Engineer: The target is dUTP diphosphatase from Spiroplasma, with this sequence: MLKPEILHFLAQQQRRLDDFIYKKKNIKFDSTISNKKIIAFFVELGEFINEEKSFKFWSQKPSSERSVLLEEYIDGIHFIVSIGNEVGYNFLEYPAATFNKNLSIEIIYFNIIQSLASYILDKTVFNYQNLLRDFLTISQAFDFTEEEIIGAYNKKNKINFNRQEENY

The starting design is a 78-residue minibinder: MTKEEKFEKAFEKAEKLADKLEPGTAEFLDALTEIVEEAFPQDDDEDIIEFAIAFRRISREFGDPNGPASKRRARRRR

Here is the predicted structure of the unmutated complex.
Amino acid sequence: MLKPEILHFLAQQQRRLDDFIYKKKNIKFDSTISNKKIIAFFVELGEFINEEKSFKFWSQKPSSERSVLLEEYIDGIHFIVSIGNEVGYNFLEYPAATFNKNLSIEIIYFNIIQSLASYILDKTVFNYQNLLRDFLTISQAFDFTEEEIIGAYNKKNKINFNRQEENY
Amino acid sequence: MTKEEKFEKAFEKAEKLADKLEPGTAEFLDALTEIVEEAFPQDDDEDIIEFAIAFRRISREFGDPNGPASKRRARRRR
Repeated sequence: MLKPEILHFLAQQQRRLDDFIYKKKNIKFDSTISNKKIIAFFVELGEFINEEKSFKFWSQKPSSERSVLLEEYIDGIHFIVSIGNEVGYNFLEYPAATFNKNLSIEIIYFNIIQSLASYILDKTVFNYQNLLRDFLTISQAFDFTEEEIIGAYNKKNKINFNRQEENY
Repeated sequence: MTKEEKFEKAFEKAEKLADKLEPGTAEFLDALTEIVEEAFPQDDDEDIIEFAIAFRRISREFGDPNGPASKRRARRRR
């Protein structure tokens, strides 16, 4: 379970990256950028689901390796944290949530989709917090540790900074 | 220095930081991040992993608003 101080750390790192990108690409933030981040989050959720593979009832292929699943999850983390920073969410106020170990993966995905739709319709801190909670349930369902998430996040963050520099 | 020695030095700096800043606040956590980055700069994959382990361990002690350092500080103020 990700604790508020870890979420705060991720949020600070994401703010540094986002500010760098906005400056480097001469991007002025507006509502269209906000909507594009939400779409990007949805795409990254789909990439995780596609590598997890349980929805493919026609296939016998197993889920991708844990490292691949973690990498796709981290891509989603980048966007959901970026959205949280944008809406002014205080990650230190993130409540401890009880994980229901009886939830099927399909219900976990449906909950994320439902809370995402609610956030799109009404972009409040409350609706953001519900979306964050539902997405963070994946980390509990797959036993992704805080150390794994911090490490994978920082590795990806370094790659993202390097890509922005190379485009010049 | 060994990674154990780096960790112990970072932990000591976090203890001293807790005397100056309220544990579990944004200001504390941002300063804590710098302390752990100094010990484990994340220049390669090994340092990234060691940063992650160290930050999680030290932040559990000092960074949680309801954690041990915050509880000790609150008791002293009563």

How does it sit?

Analyst: The structures and binding changes here are all computed, the changes coming from how a structure prediction model rates each variant's interface. The binder lays its second and third helices across a mostly helical site. Its Leu29, Thr33, Phe51 and Phe55 cover a patch around the target's Ile6, His8 and Phe9, while Ile48 and Ala52 lie along the target helix bearing Ile150 and Gly151. Salt bridges join binder Glu37 to target Arg16, Asp45 to Lys155, and Arg56 to Glu146 and Glu147.

Engineer: What happens in the first step, Asp30Gln with Thr33Gln?

Analyst: A large predicted loss. In the parent, Asp30 hydrogen-bonds to the target's His8 and Gln12, and Thr33 rests against its Phe9. The variant cannot be placed reliably. Longer side chains may not fit where the helices run close together, but either mutation could be responsible.

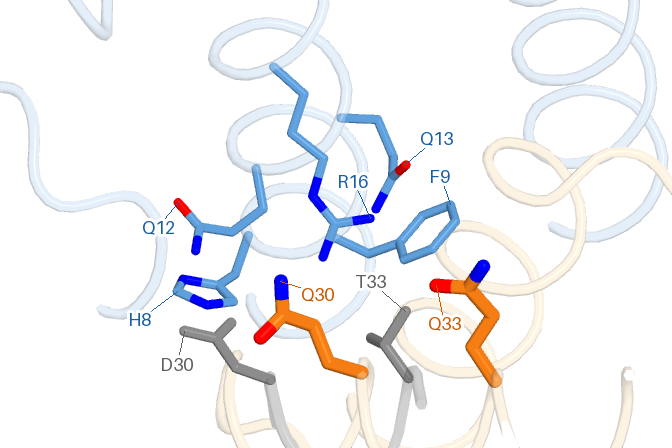
Asp30Gln and Thr33Gln laid onto the parent's pose near target His8, Phe9 and Gln12, with old side chains gray, new ones orange and target residues blue. Here and below, any dashes link polar atoms that lie close in one sampled model; the text goes by what most predictions agree on, which may be fewer bonds.

Engineer: And Asp45Glu with Ile49Glu?

Analyst: Predicted affinity increases, and this becomes the parent. Glu45 keeps the salt bridge Asp45 makes with the target's Lys155, perhaps more comfortably with its extra reach. Position 49 has no lasting target contact either way, though glutamate suits an exposed helix face. The pair shares the credit.

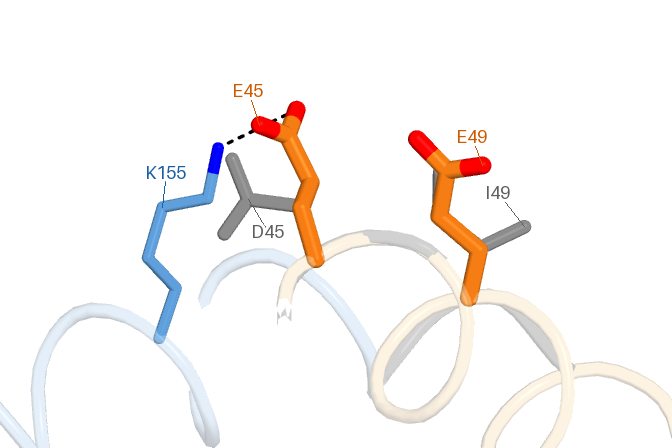
Asp45Glu and Ile49Glu, with target Lys155.

Engineer: How about Thr33Ser with Phe55Val?

Analyst: It scores far below the parent. Thr33 and Phe55 both lean on the target's Phe9, and Phe55 also covers its Ile6. Both mutations remove carbon from that nonpolar contact, which may be why no dependable binding position emerges.

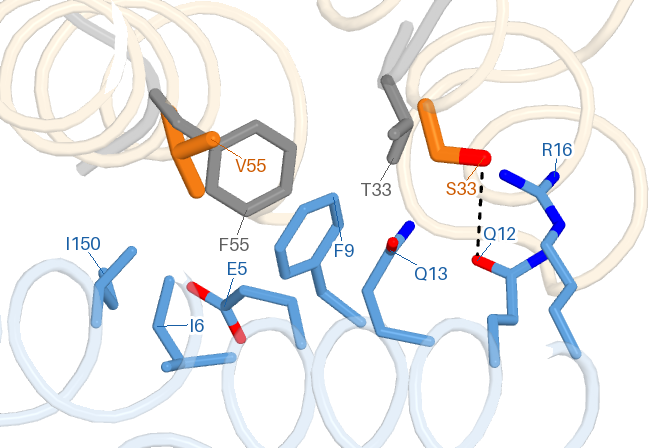
Phe55Val and Thr33Ser near target Ile6, Phe9 and Gln12.

Engineer: What does Leu29Gln with Asp64Asn do?

Analyst: The variant is predicted to bind much more weakly, and its placement is uncertain. Leu29 nestles among the target's Glu5, His8 and Leu92, where a polar amide would plausibly be a poor substitute. Asn64 removes a negative charge near the target's Glu5, which seems harmless, so Leu29Gln is the likelier cause, though it is not isolated.

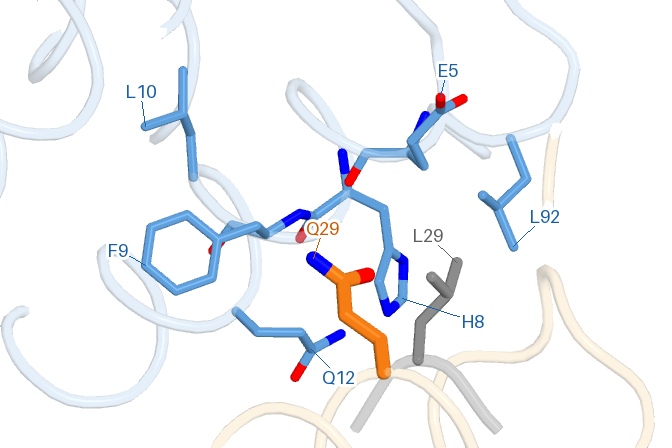
Leu29Gln laid onto the parent's pose among target Glu5, His8 and Leu92.

Engineer: Next is Phe51Val with Arg60Tyr.

Analyst: Predicted affinity decreases sharply. Phe51 spans the target's Phe9 and Ile150, whereas Val51 only grazes its Phe9 and Asn154. Tyr60 touches the target's Lys3 as Arg60 does, but lacks the charge. Some contacts appear elsewhere, yet the binder's loop residues Gln42 and Asp43 lose their hydrogen bonds to target Asn154 and Lys158. Valine may be too short to fill the space, although Tyr60 could also contribute.

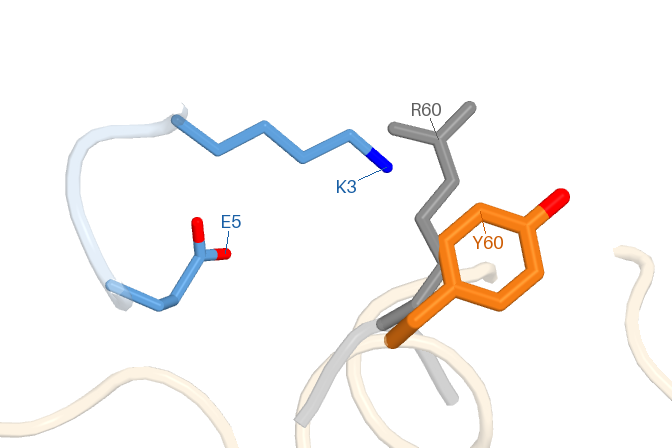
Arg60Tyr beside target Lys3 and Glu5.

Engineer: What about Glu37Arg with Ala52Gln?

Analyst: That gives a large predicted loss, with no trustworthy bound arrangement. Glu37 pairs with the target's Arg16, so arginine there would turn attraction into repulsion. Ala52 sits snugly against the target's Glu147 and Ile150, where glutamine may lack room. Either could be enough.

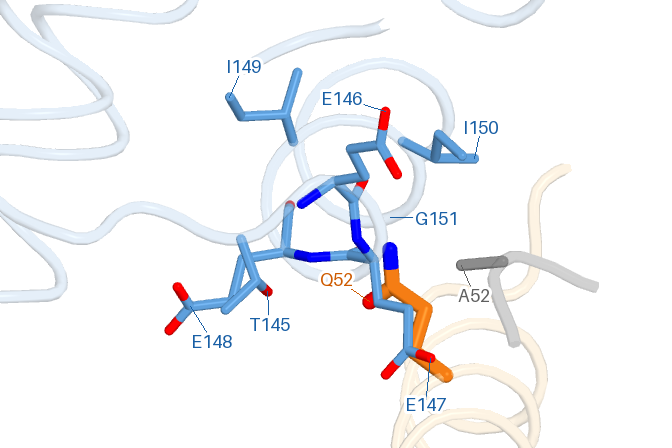
Ala52Gln laid onto the parent's pose near target Glu147, Ile150 and Gly151.

Engineer: And Phe55Tyr alone?

Analyst: It is predicted to bind more tightly and is carried forward. Tyr55 keeps the ring against the target's Ile6 and Phe9, and the binder's Thr33 picks up contact with target Gln12. The hydroxyl may suit the polar edge of this patch, but it shows no hydrogen bond here, so the contacts explain the gain only partly.

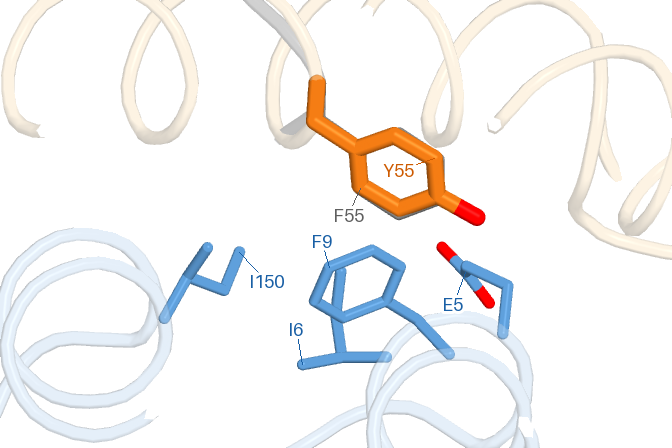
Phe55Tyr beside target Glu5, Ile6 and Phe9.

Engineer: How does Phe51Leu with Asp64Arg fare?

Analyst: It scores about level with the parent, which stays. Leu51 retains Phe51's contact with the target's Phe9 but loses Ile150. Asp64 only brushes the target's Glu5, and Arg64 finds no stable partner. Binder Glu37 gains a hydrogen bond to target Gln13, and Tyr55 one to the backbone of target Glu5, while binder Asp43 loses its backbone bond to target Lys158. Leucine may supply enough nonpolar bulk where valine does not, though the accompanying mutations differ.

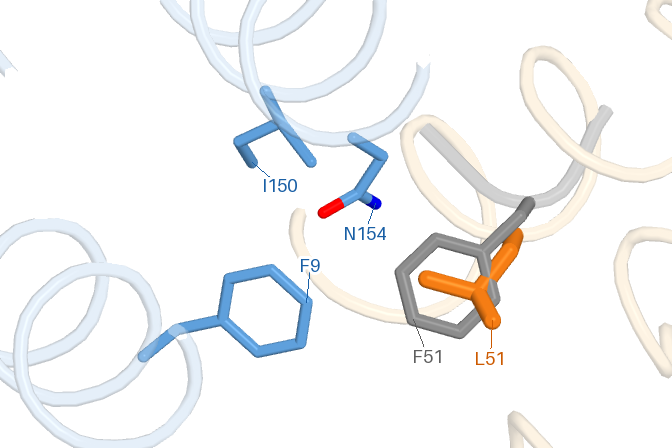
Phe51Leu near target Phe9, Ile150 and Asn154.

Engineer: What does Val36Ile change?

Analyst: Predicted affinity is essentially unchanged, and the mutation is not kept. Neither side chain, in the binder's second helix, holds a contact with the target. Binder Tyr55 and Ser59 engage the target's Glu5 more closely, without any evident benefit.

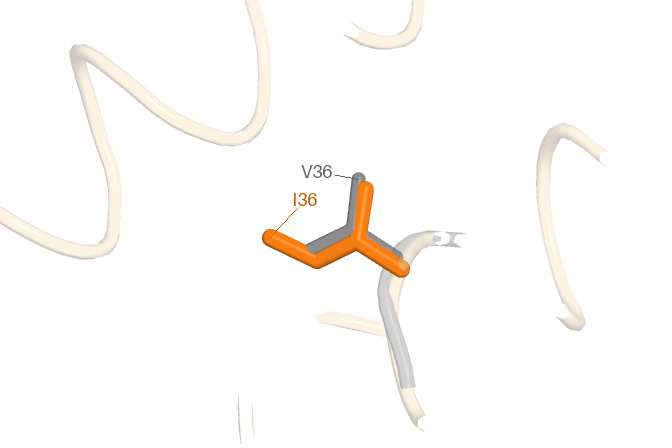
Val36Ile, with no target residue close enough to draw.

Engineer: Then Asp30Ser with Ala52Val?

Analyst: The pair scores far below the parent, and the model cannot settle on where it binds. Serine is shorter and uncharged, so it may not reproduce Asp30's hydrogen bond to the target's His8 or its contact with Gln12. Branched valine may crowd the target's Glu147 and Ile150, where alanine fits. Both positions have featured in an earlier loss, but neither has changed alone.

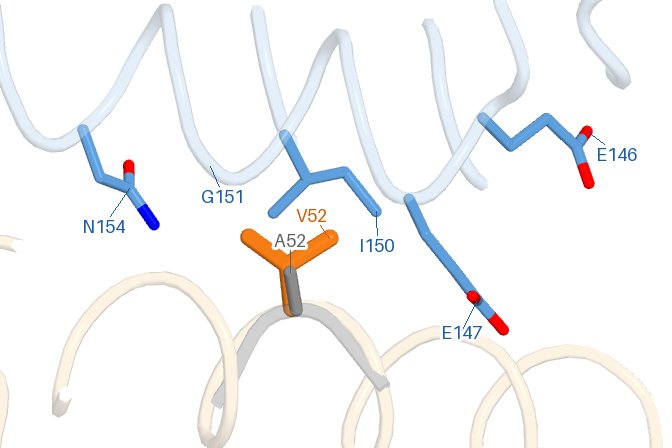
Ala52Val laid onto the parent's pose near target Glu147, Ile150 and Gly151.

Engineer: What comes of Ala26Asn with Thr33Asn?

Analyst: A large predicted loss, and the binder sits differently. In the parent, Ala26 skims the target's His8 and Leu92, while Thr33 touches its Phe9 and hydrogen-bonds to its Gln12. Now Asn26 bonds to the backbone of target Glu93, and Asn33 just reaches target Thr98. Threonine's compact pairing of methyl and hydroxyl may be what glutamine, serine and asparagine all lack, although each comes with another mutation.

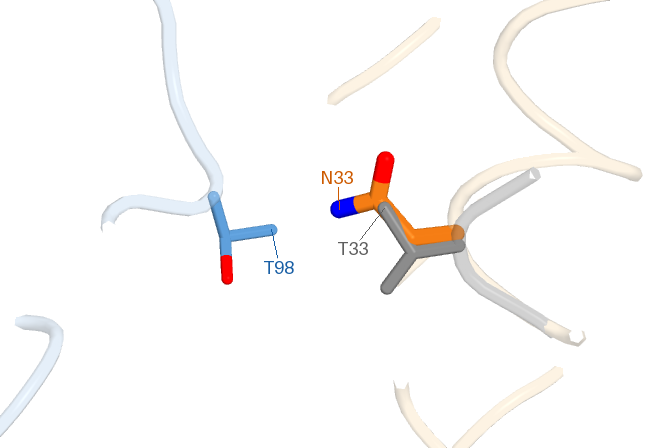
Thr33Asn near target Thr98, with the old binder laid onto the new pose.

Engineer: And Ala26Trp with Glu34Arg?

Analyst: Predicted affinity decreases steeply. Trp26 makes fuller contact with the target's His8 and Leu92 than alanine does, but Arg34 puts a positive charge near the target's Arg16, which Glu34 lightly touches. The binder's Asp30 and Ala52 also lose packing against target Gln12 and Glu147, respectively. Repulsion or the bulky ring could be unseating the helices.

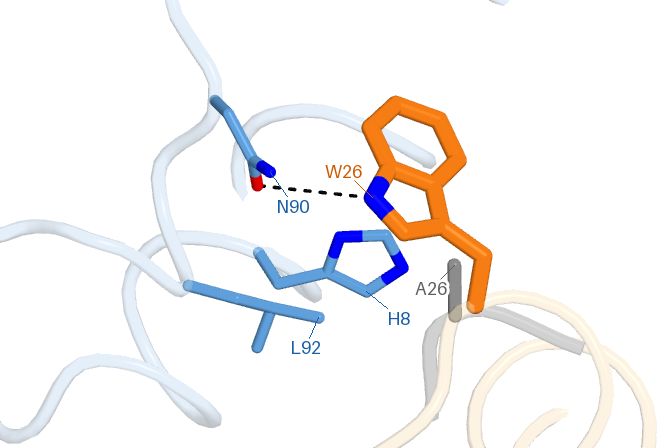
Ala26Trp beside target His8, Asn90 and Leu92.

Engineer: What about Gln42Lys with Arg56His?

Analyst: There is no clear predicted change, so the parent stands. In the binder's loop, Gln42 hydrogen-bonds to the target's Asn154 and, through a backbone bond, to its Lys158. Lys42 still touches Asn154 but bonds to target Gln13 instead, close to the like-charged Arg16. His56 trades Arg56's salt bridge with target Glu146 for a hydrogen bond. Binder Asp30 and Ala52 again lose some packing, so the new contacts may offset the lost ones.

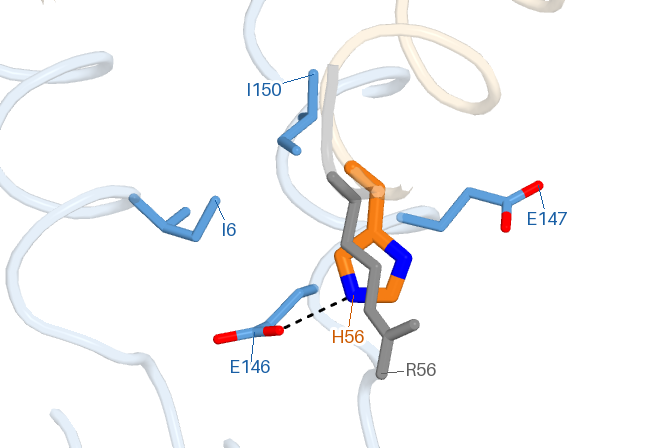
Arg56His near target Glu146, Glu147 and Ile150.

Engineer: And Gln42Arg by itself?

Analyst: It is predicted to bind far more weakly. The binder adopts another position, with Arg42 forming a salt bridge to the target's Glu5 in place of glutamine's bonds to Asn154 and Lys158. Positive charge alone is an incomplete explanation, since lysine is tolerated alongside His56. Arginine's larger head group may fit the original site poorly.

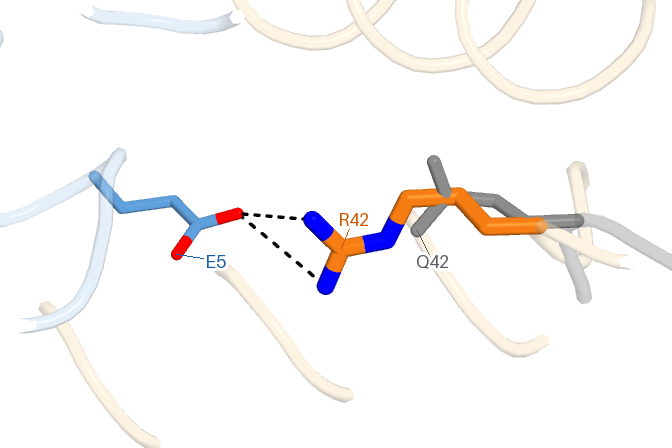
Gln42Arg with target Glu5, the old binder laid onto the new pose.

Engineer: How does Ser59Ala with Ser70Ala turn out?

Analyst: It brings a predicted gain and becomes the parent. Position 59 makes only glancing contact with the target's Glu5 and Ile6 before and after, and position 70, in the binder's fourth helix, has no persistent target contact. The contacts do not explain the result. Alanine favors helices more than serine does, so the pair may steady the binder's fold.

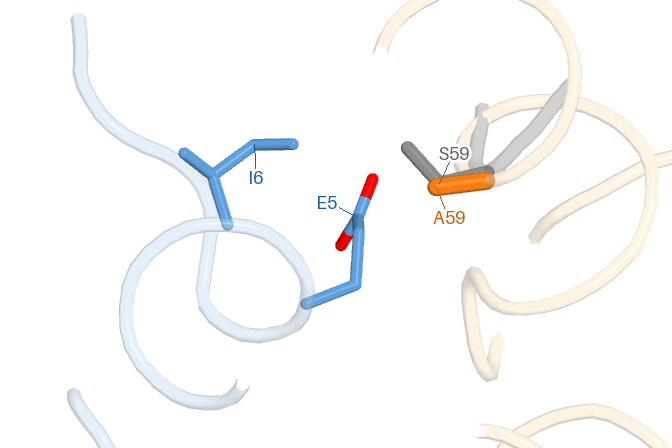
Ser59Ala near target Glu5 and Ile6.

Engineer: Which design is best overall?

Analyst: That one, carrying Asp45Glu, Ile49Glu, Phe55Tyr, Ser59Ala and Ser70Ala. It scores far above the start, with a confidently predicted interface. Its sequence is: MTKEEKFEKAFEKAEKLADKLEPGTAEFLDALTEIVEEAFPQDDEEDIEEFAIAYRRIAREFGDPNGPAAKRRARRRR

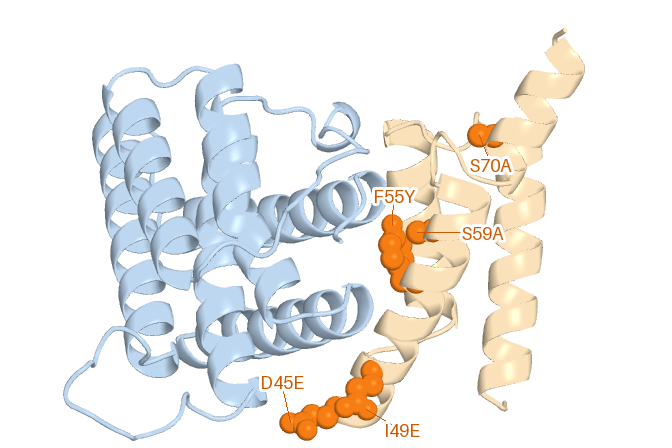
The final complex, with the target pale blue, the binder pale orange and the side chains that differ from the start as orange spheres.

Engineer: So what does this target want from a binder?

Analyst: The predictions favor a well-filled nonpolar center around the target's Ile6, Phe9 and Ile150. On the binder, that means tyrosine at 55, phenylalanine or perhaps leucine at 51, leucine at 29 and threonine at 33, with Ile48 and a small Ala52 against the opposite target helix.

Around that center they favor matched polar partners: binder Asp30 with target His8, Glu37 with Arg16, Gln42 with Asn154, and Glu45 with Lys155. The binder's Arg56 and Arg60 both pair with target Glu146 in the final design, and Arg60 also with Glu5. Alanines at 59 and 70 help as a pair.

They disfavor arginine at 42. Less certainly, because these mutations come in pairs, they disfavor valine at 51 or 55, a polar residue at 29, replacing Asp30 or Thr33, enlarging Ala26 or Ala52, and arginine at 34 or 37, facing the target's Arg16.